# Nanobody mutants against a PqqA binding protein

The target was a PqqA binding protein from Gammaproteobacteria.

Target sequence: MINQSVPPSLNAMFRLQWEQAQDCYVLLFPEGMVKLNGSAGEIMQLVDGINKVSDIINMLNKKFPDAGDLTDDVHEFLIAAYDKKWLYYE

Starting nanobody, numbered sequentially rather than by an antibody scheme: QWQLVESGGGLVQAGGSLRLSCTASGFVSRIPEMGWYRQTAGNEREWVAFIFYGGIPNYADSVKGRFTISRDNAKNTVYLQMNSLKPEDTAVYYCAATLSFLTAEYHWGQGTPVTVSS

The two are predicted to dock like this:
């Protein structure tokens, strides 16, 4: 699922953390952790319950002006993360 | 089944340049992320760079400004342009790719050796 109108939020059972030994972001939760790929880490950093999906895409385009259209990358991430209950829409 | 095939490694003097390429072959769809890792003997693989399907590059601090990653999505190919090479860049360079939109579940190439002589 993706909701263009409501800012996504990280589920409170998870904490996003940079893992220096692995050079990646991880999601920490009570039973363990999961390593994010590089794209997922960049997008998840912007998931804060304030940025709408369009805001996240615009912020990434500003940060990476030489990149192409990031809409599909962000949408695929959000759909997969929502299916895993990592994030929710209010 | 699909696999990653690297090329472009070799011997180069310090200050020189090499261009690595890696092509995903076989039955493979869109690849969300491709990148490069490197490994010296007795050490774990070290991240070098990755690039989103949309072309956002990211680099380890040790190579930033000297290496450039790019990809050609029509060919499922990733490139690493390595400039201003140092002896410390000597390693086996591994292509990495994931079909996951979320996790670091990487598929690896066989590796291509790079030697930078002083």
């Amino acid at each position: 699922m993706i909701n263009q109108s409501v800012p996504p939020s990280l589920n409170a059972m998870f904490r996003l953390q940079w893992e220096q030994a692995q050079d990646c972001y991880v999601l920490l939760f009570p039973e363990g952790m999961v390593k994010l790929n590089g794209s997922a880490g960049e997008i998840m950093q912007l998931v804060d319950g304030i940025n709408k999906v369009s805001d996240i895409i615009n912020m990434l385009n500003k940060k990476f002006p030489d990149a192409g259209d990031l809409t599909d990358d962000v949408h695929e991430f959000l759909i997969a993360a929502y299916d895993k209950k990592w994030l929710y829409y209010e | 089944q699909w696999q990653l095939v690297e090329s472009g490694g070799g011997l180069v003097q310090a200050g020189g340049s090499l261009r690595l390429s890696c092509t995903a072959s076989g039955f493979v769809s869109r690849i969300p992320e491709m990148g490069w890792y490197r490994q010296t003997a007795g050490n774990e693989r070290e991240w070098v760079a990755f690039i989103f399907y949309g072309g956002i590059p990211n680099y380890a601090d040790s190579v930033k400004g000297r290496f450039t990653i790019s990809r050609d999505n029509a060919k499922n190919t990733v490139y690493l342009q390595m400039n201003s090479l140092k002896p410390e860049d000597t390693a086996v360079y591994y292509c990495a790719a994931t079909l996951s939109f979320l996790t670091a579940e990487y598929h690896w190439g066989q590796g291509t050796p790079v030697t930078v002589s002083s």

All structures and changes in binding described here were predicted by computation, and none was measured.

## 1. P57S and F101V

The first mutant changed binder P57, which grazed target F64 from CDR2, and binder F101, which rested against target E76 from CDR3. The binder with both mutations was predicted to outbind the starting design by a wide margin, and it became the baseline.

S57 and V101 kept those contacts. Elsewhere, binder R30 gained a salt bridge to target E76, binder I56 replaced F52 against target E42, and binder T98 lost its packing on target N37. The loops may have settled more favorably, but neither mutation could be credited separately.

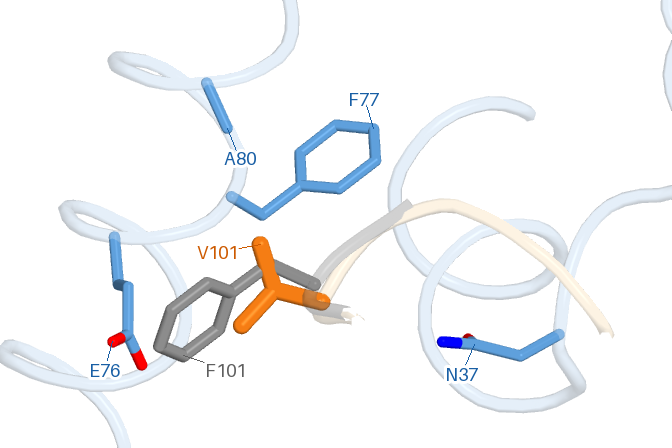
F101V near target N37, E76, F77 and A80, with the old side chain gray, the new one orange and target residues blue. Only one of the repeated predictions is pictured each time, with dashes for its possible hydrogen bonds; the text counts only contacts that most of the models share.

## 2. T103H

Binder T103, in CDR3, made only glancing contact with target V34, K35, L36, N37 and W86. For T103H, the prediction was greatly weakened binding relative to the baseline.

The mutant could not be placed reliably on the target, so no contacts were available to explain the loss. Threonine was retained.

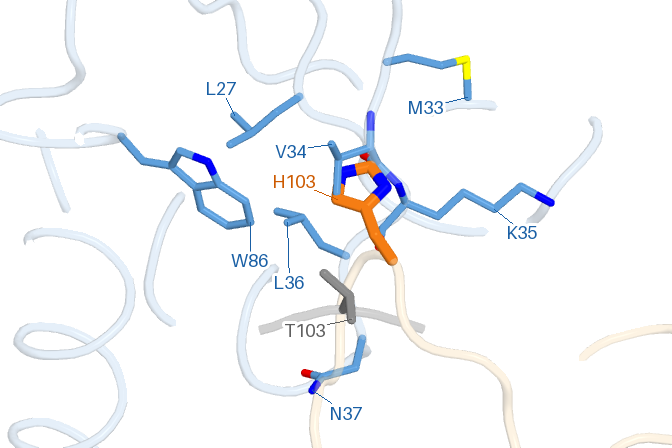
T103H laid onto the baseline pose, near target V34, K35, L36, N37 and W86.

## 3. G54L

The backbone of binder G54, in CDR2, formed hydrogen bonds with target D73 and the backbone of target G68. The G54L mutant's modelled engagement with the target fell sharply from the baseline.

L54 kept the G68 bond but packed against D73 instead of bonding to it. Binder I56 lost its packing on target E42 and L60, although binder T103 gained contact with target W86. Fitting a bulky side chain where there had been none probably displaced CDR2.

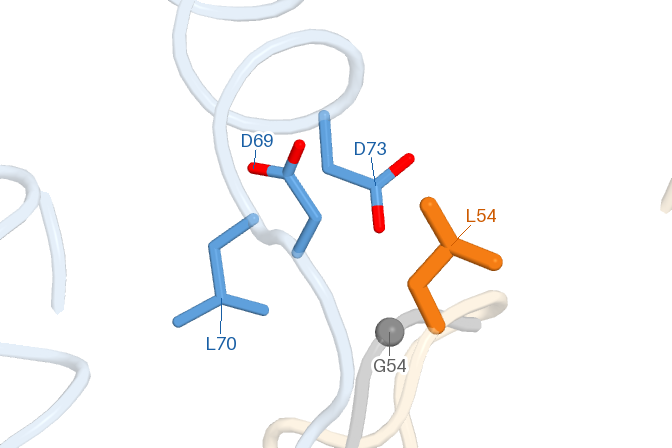
G54L beside target D69, L70 and D73.

## 4. S57D and N58D

In CDR2, binder S57 lay at the edge of target F64, while binder N58 hydrogen-bonded to target E42. Predicted affinity after S57D and N58D stood far below that of the baseline.

D57 remained peripheral, whereas D58 put a negative charge close to E42. Replacing a hydrogen bond with repulsion between carboxylates was the likeliest cause, though a contribution from S57D could not be excluded.

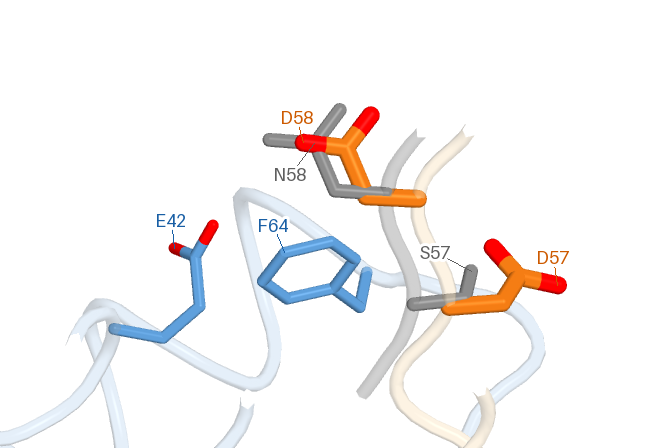
S57D and N58D with target E42 and F64.

## 5. L102W

Binder L102, in CDR3, nestled among target F77, A80, A81, K84 and W86 and shared a backbone hydrogen bond with target N37. In the L102W mutant, the computed interaction was much weaker than in the baseline.

No dependable bound structure emerged. The largely nonpolar pocket that accommodated leucine was probably too small for tryptophan's rigid double ring.

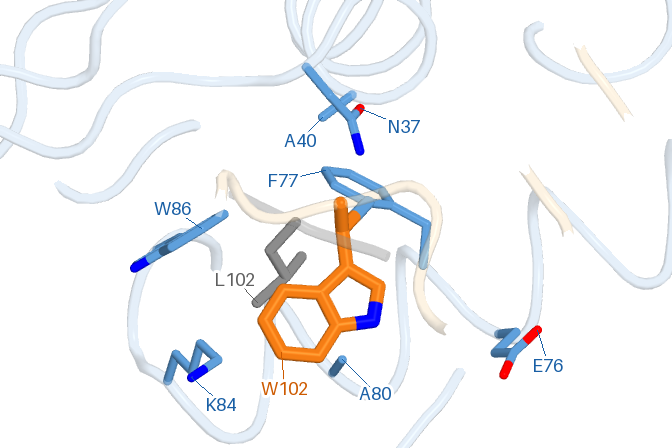
L102W among target N37, F77, A80, K84 and W86.

## 6. G55R and I56K

In CDR2, binder G55 brushed target F64, A67 and L70, and binder I56 packed against target E42, L60, F64 and L70. The binder with G55R and I56K was predicted to underperform the baseline severely.

R55 formed a salt bridge with target D66, but K56 retained only the F64 contact. Binder F50 lost its packing on target G38 and S39, and binder F52 shifted from target D73 to G38, E42 and F64. Placing a charge on a hydrophobic patch may have cost more than the salt bridge returned, although the mutations were not tested apart.

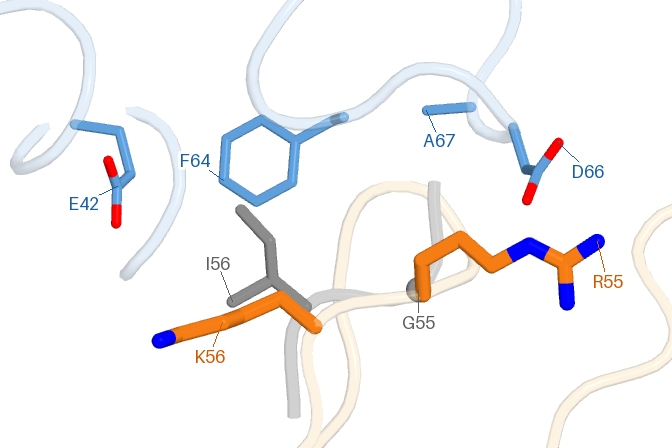
G55R and I56K near target E42, F64, D66 and A67, with the old binder laid onto the new pose.

## 7. A104W

Binder A104, in CDR3, lay against target K35, and a hydrogen bond joined their backbones. The A104W mutant's engagement was expected to fade substantially compared with the baseline.

Its position on the target was uncertain. Backbone pairing requires a close approach, which a large indole ring may have obstructed.

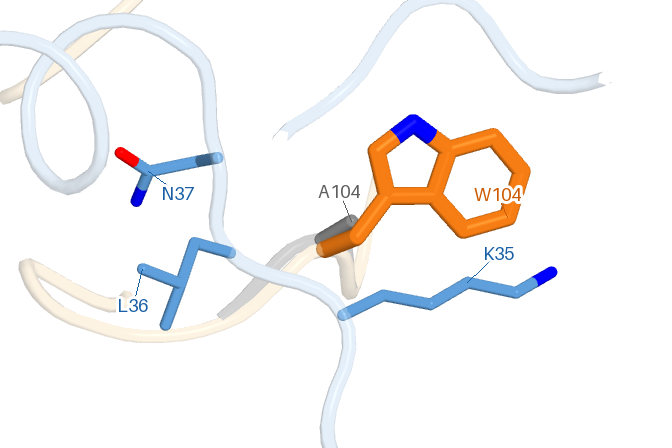
A104W alongside target K35, L36 and N37.

## 8. G54A

This mutation added a methyl group at binder G54, whose backbone bonded to target G68 and D73. Computed affinity after G54A stood below that of the baseline.

Both hydrogen bonds survived, but packing was lost between binder F50 and target S39, and between binder I56 and target E42 and L60. Together with the larger penalty for leucine, this suggested that even a small side chain disturbed the loop's fit.

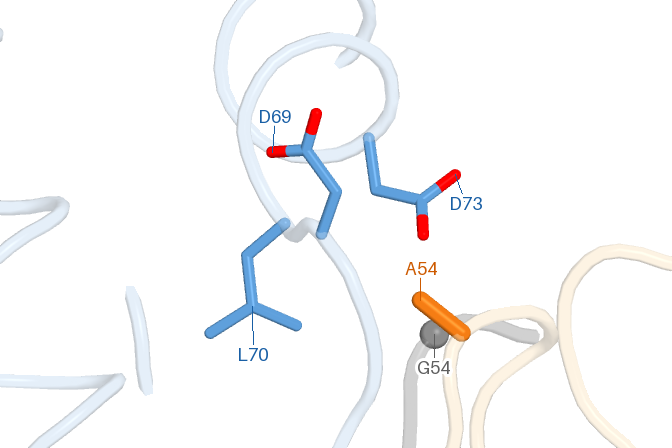
G54A next to target D69, L70 and D73.

## 9. P32A

Binder P32, in CDR1, had no persistent contact with the target. In the P32A mutant, the predicted interaction was strengthened, and the mutation joined P57S and F101V in the baseline.

A32 likewise made no stable contact. Binder G54 lost its bond to target G68, and binder I56 its packing on target L60, so the contacts did not explain the gain. Relief of proline's backbone constraint was one possibility.

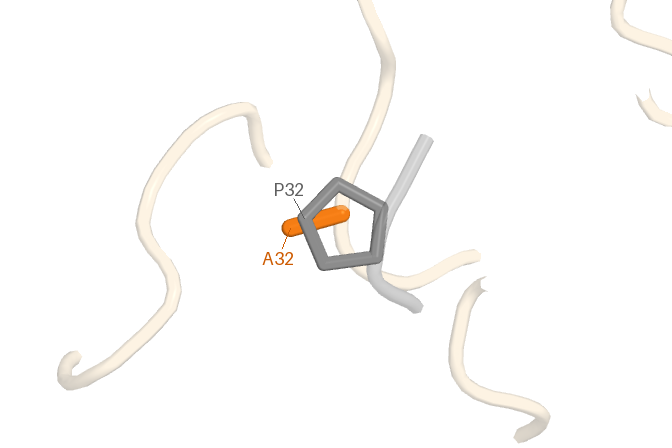
P32A, with no target residue close enough to be drawn.

## 10. F50D

Binder F50, in CDR2, covered target G38 and S39. For F50D, binding was predicted to be far weaker than for the updated baseline.

The complex could not be modelled with confidence. An aromatic ring can lie closely over such small helical residues, and aspartate presumably removed that packing while bringing a negative charge near target E42.

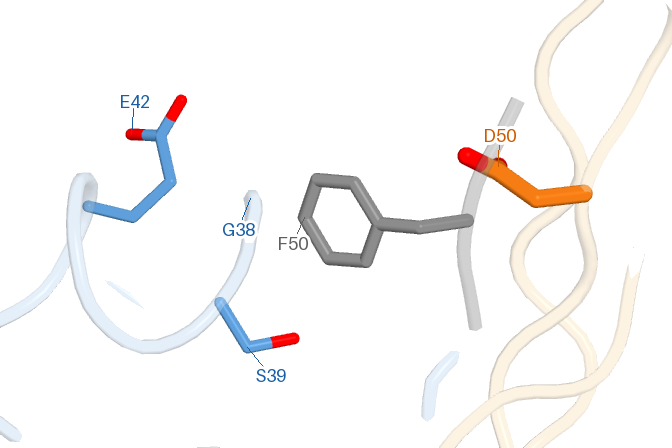
F50D with target G38, S39 and E42.

## 11. R30K and L102V

Binder R30, in CDR1, formed a salt bridge with target E76, and binder L102 filled the pocket lined by target F77, A80, A81, K84 and W86. With R30K and L102V, modelled engagement declined from the baseline.

K30 preserved the salt bridge. V102 kept the backbone bond to target N37 but no longer reached A80 or A81. Incomplete filling of the pocket was a plausible cause, although this pair alone could not establish it.

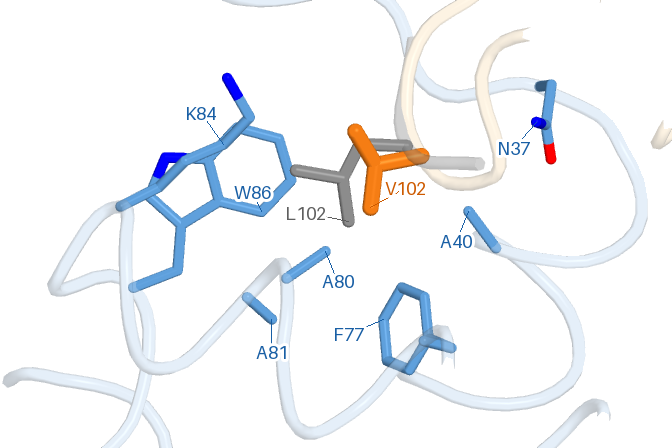
L102V in the double mutant, among target N37, F77, A80, A81, K84 and W86.

## 12. T103N and A104F

Binder T103 skimmed target V34 through N37 and W86, while binder A104 packed and paired backbones with target K35. Expected affinity after T103N and A104F stood far below that of the baseline.

No reliable binding arrangement was found. The resemblance to A104W suggested poor tolerance of aromatic bulk at position 104, but T103N may also have contributed.

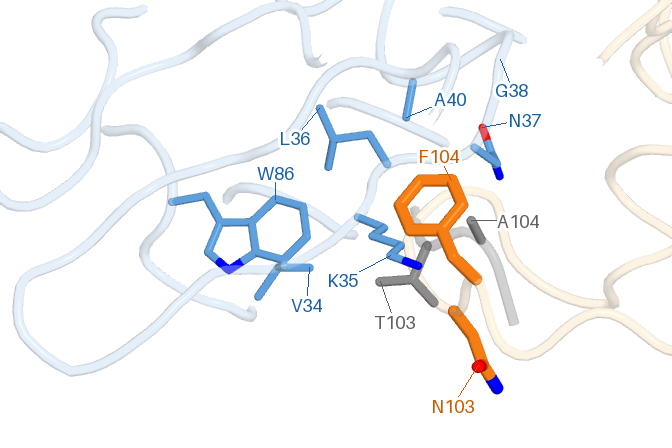
T103N and A104F laid onto the baseline pose, near target V34, K35, L36, N37 and W86.

## 13. L102V

Here the pocket residue, binder L102, which touched target F77, A80, A81, K84 and W86, was shortened on its own. In the L102V mutant, the predicted interaction was weakened relative to the baseline.

Valine again kept the bond to target N37 and lost A80 and A81, while binder V101 gained a backbone hydrogen bond to N37. L102V was thus sufficient for a loss without R30K. Leucine appeared to fit a pocket that valine underfilled and tryptophan overfilled.

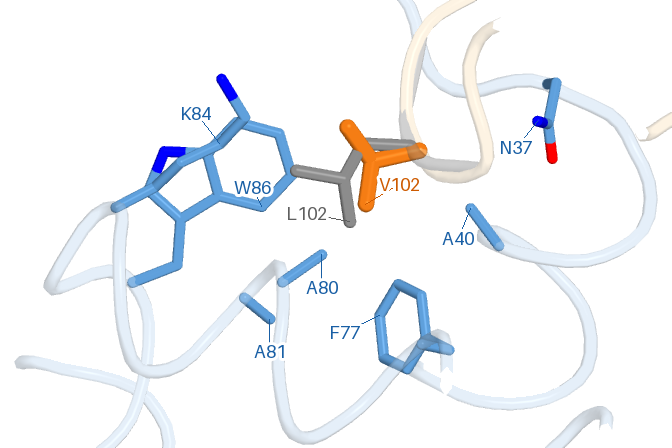
L102V alone, among target N37, F77, A80, A81, K84 and W86.

## 14. F52S

Binder F52, in CDR2, leaned on target S39 and D73. The binder with F52S was predicted to outbind the baseline, and the mutation was carried forward.

S52 hydrogen-bonded to D73. Binder E33 gained a hydrogen bond to target S39, and binder G54 recovered its backbone bond with target G68. A small hydroxyl-bearing side chain probably suited this polar spot better than a phenyl ring.

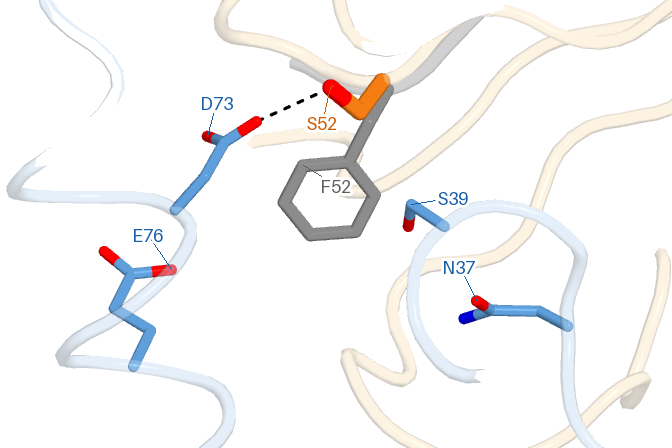
F52S near target N37, S39, D73 and E76.

## 15. T103Y

Binder T103 still only lightly touched target V34 through N37 and W86. For T103Y, predicted binding was essentially unchanged, and the baseline kept threonine.

Y103 packed against target V34, K84 and W86 without evident benefit. Because tyrosine was tolerated, size alone seemed unlikely to explain the loss with histidine, although that mutation was made on an earlier baseline.

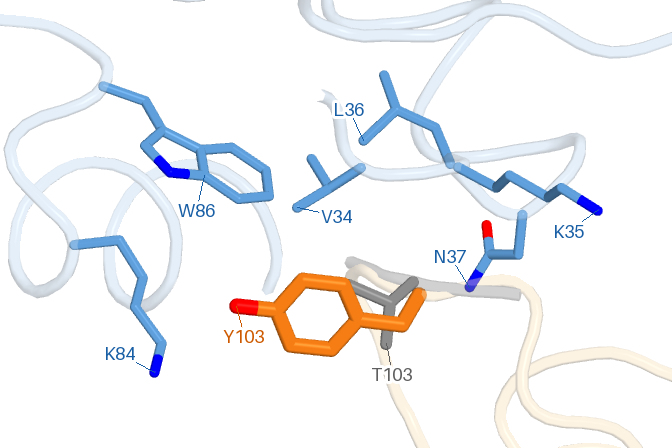
T103Y with target V34, K35, L36, N37, K84 and W86.

## 16. Y106D

Binder Y106, in CDR3, made marginal contact with target N37 and G38. The Y106D mutant's computed engagement dropped steeply from the baseline.

Its bound structure remained unresolved, and tyrosine's sparse contacts did not account for so large a loss. The ring may have supported the shape of CDR3, or the added charge may have been poorly accommodated.

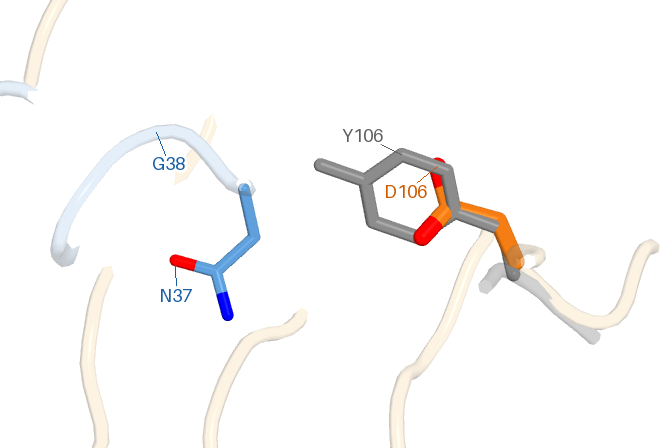
Y106D laid onto the baseline pose, beside target N37 and G38.

## Final design and target preferences

The best design carried P32A, F52S, P57S and F101V. It was predicted to bind far better than the starting nanobody, through a confidently modelled interface.

Final sequence: QWQLVESGGGLVQAGGSLRLSCTASGFVSRIAEMGWYRQTAGNEREWVAFISYGGISNYADSVKGRFTISRDNAKNTVYLQMNSLKPEDTAVYYCAATLSVLTAEYHWGQGTPVTVSS

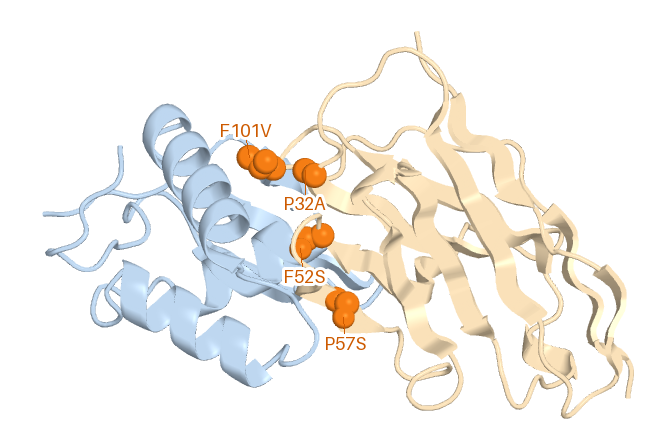
The whole final complex, with the target pale blue, the binder pale orange and side chains that differ from the start as orange spheres.

In CDR3, the predictions favored backbone pairing with target K35 and N37, leucine at binder position 102 to fill the pocket around target F77 and W86, and a small residue at binder position 104. In CDR2, they favored aromatic F50 over target G38 and S39, small polar S52 toward target D73, and glycine at 54. Paired mutations also supported hydrophobic binder I56 against target F64 and L70, and neutral binder N58 bonded to target E42.

In CDR1, the favored design bridged binder R30 to target D73 and E76 and hydrogen-bonded binder E33 to target G38 and S39, although E33 was never varied. The predictions also preferred binder A32 to proline, S57 and V101 as a pair, threonine or tyrosine at 103, and tyrosine at 106. They disfavored added bulk at 54, 102 and 104, a shorter side chain at 102, histidine at 103, aspartate at 50 or 106 and, less certainly, lysine at 56 or aspartate at 58.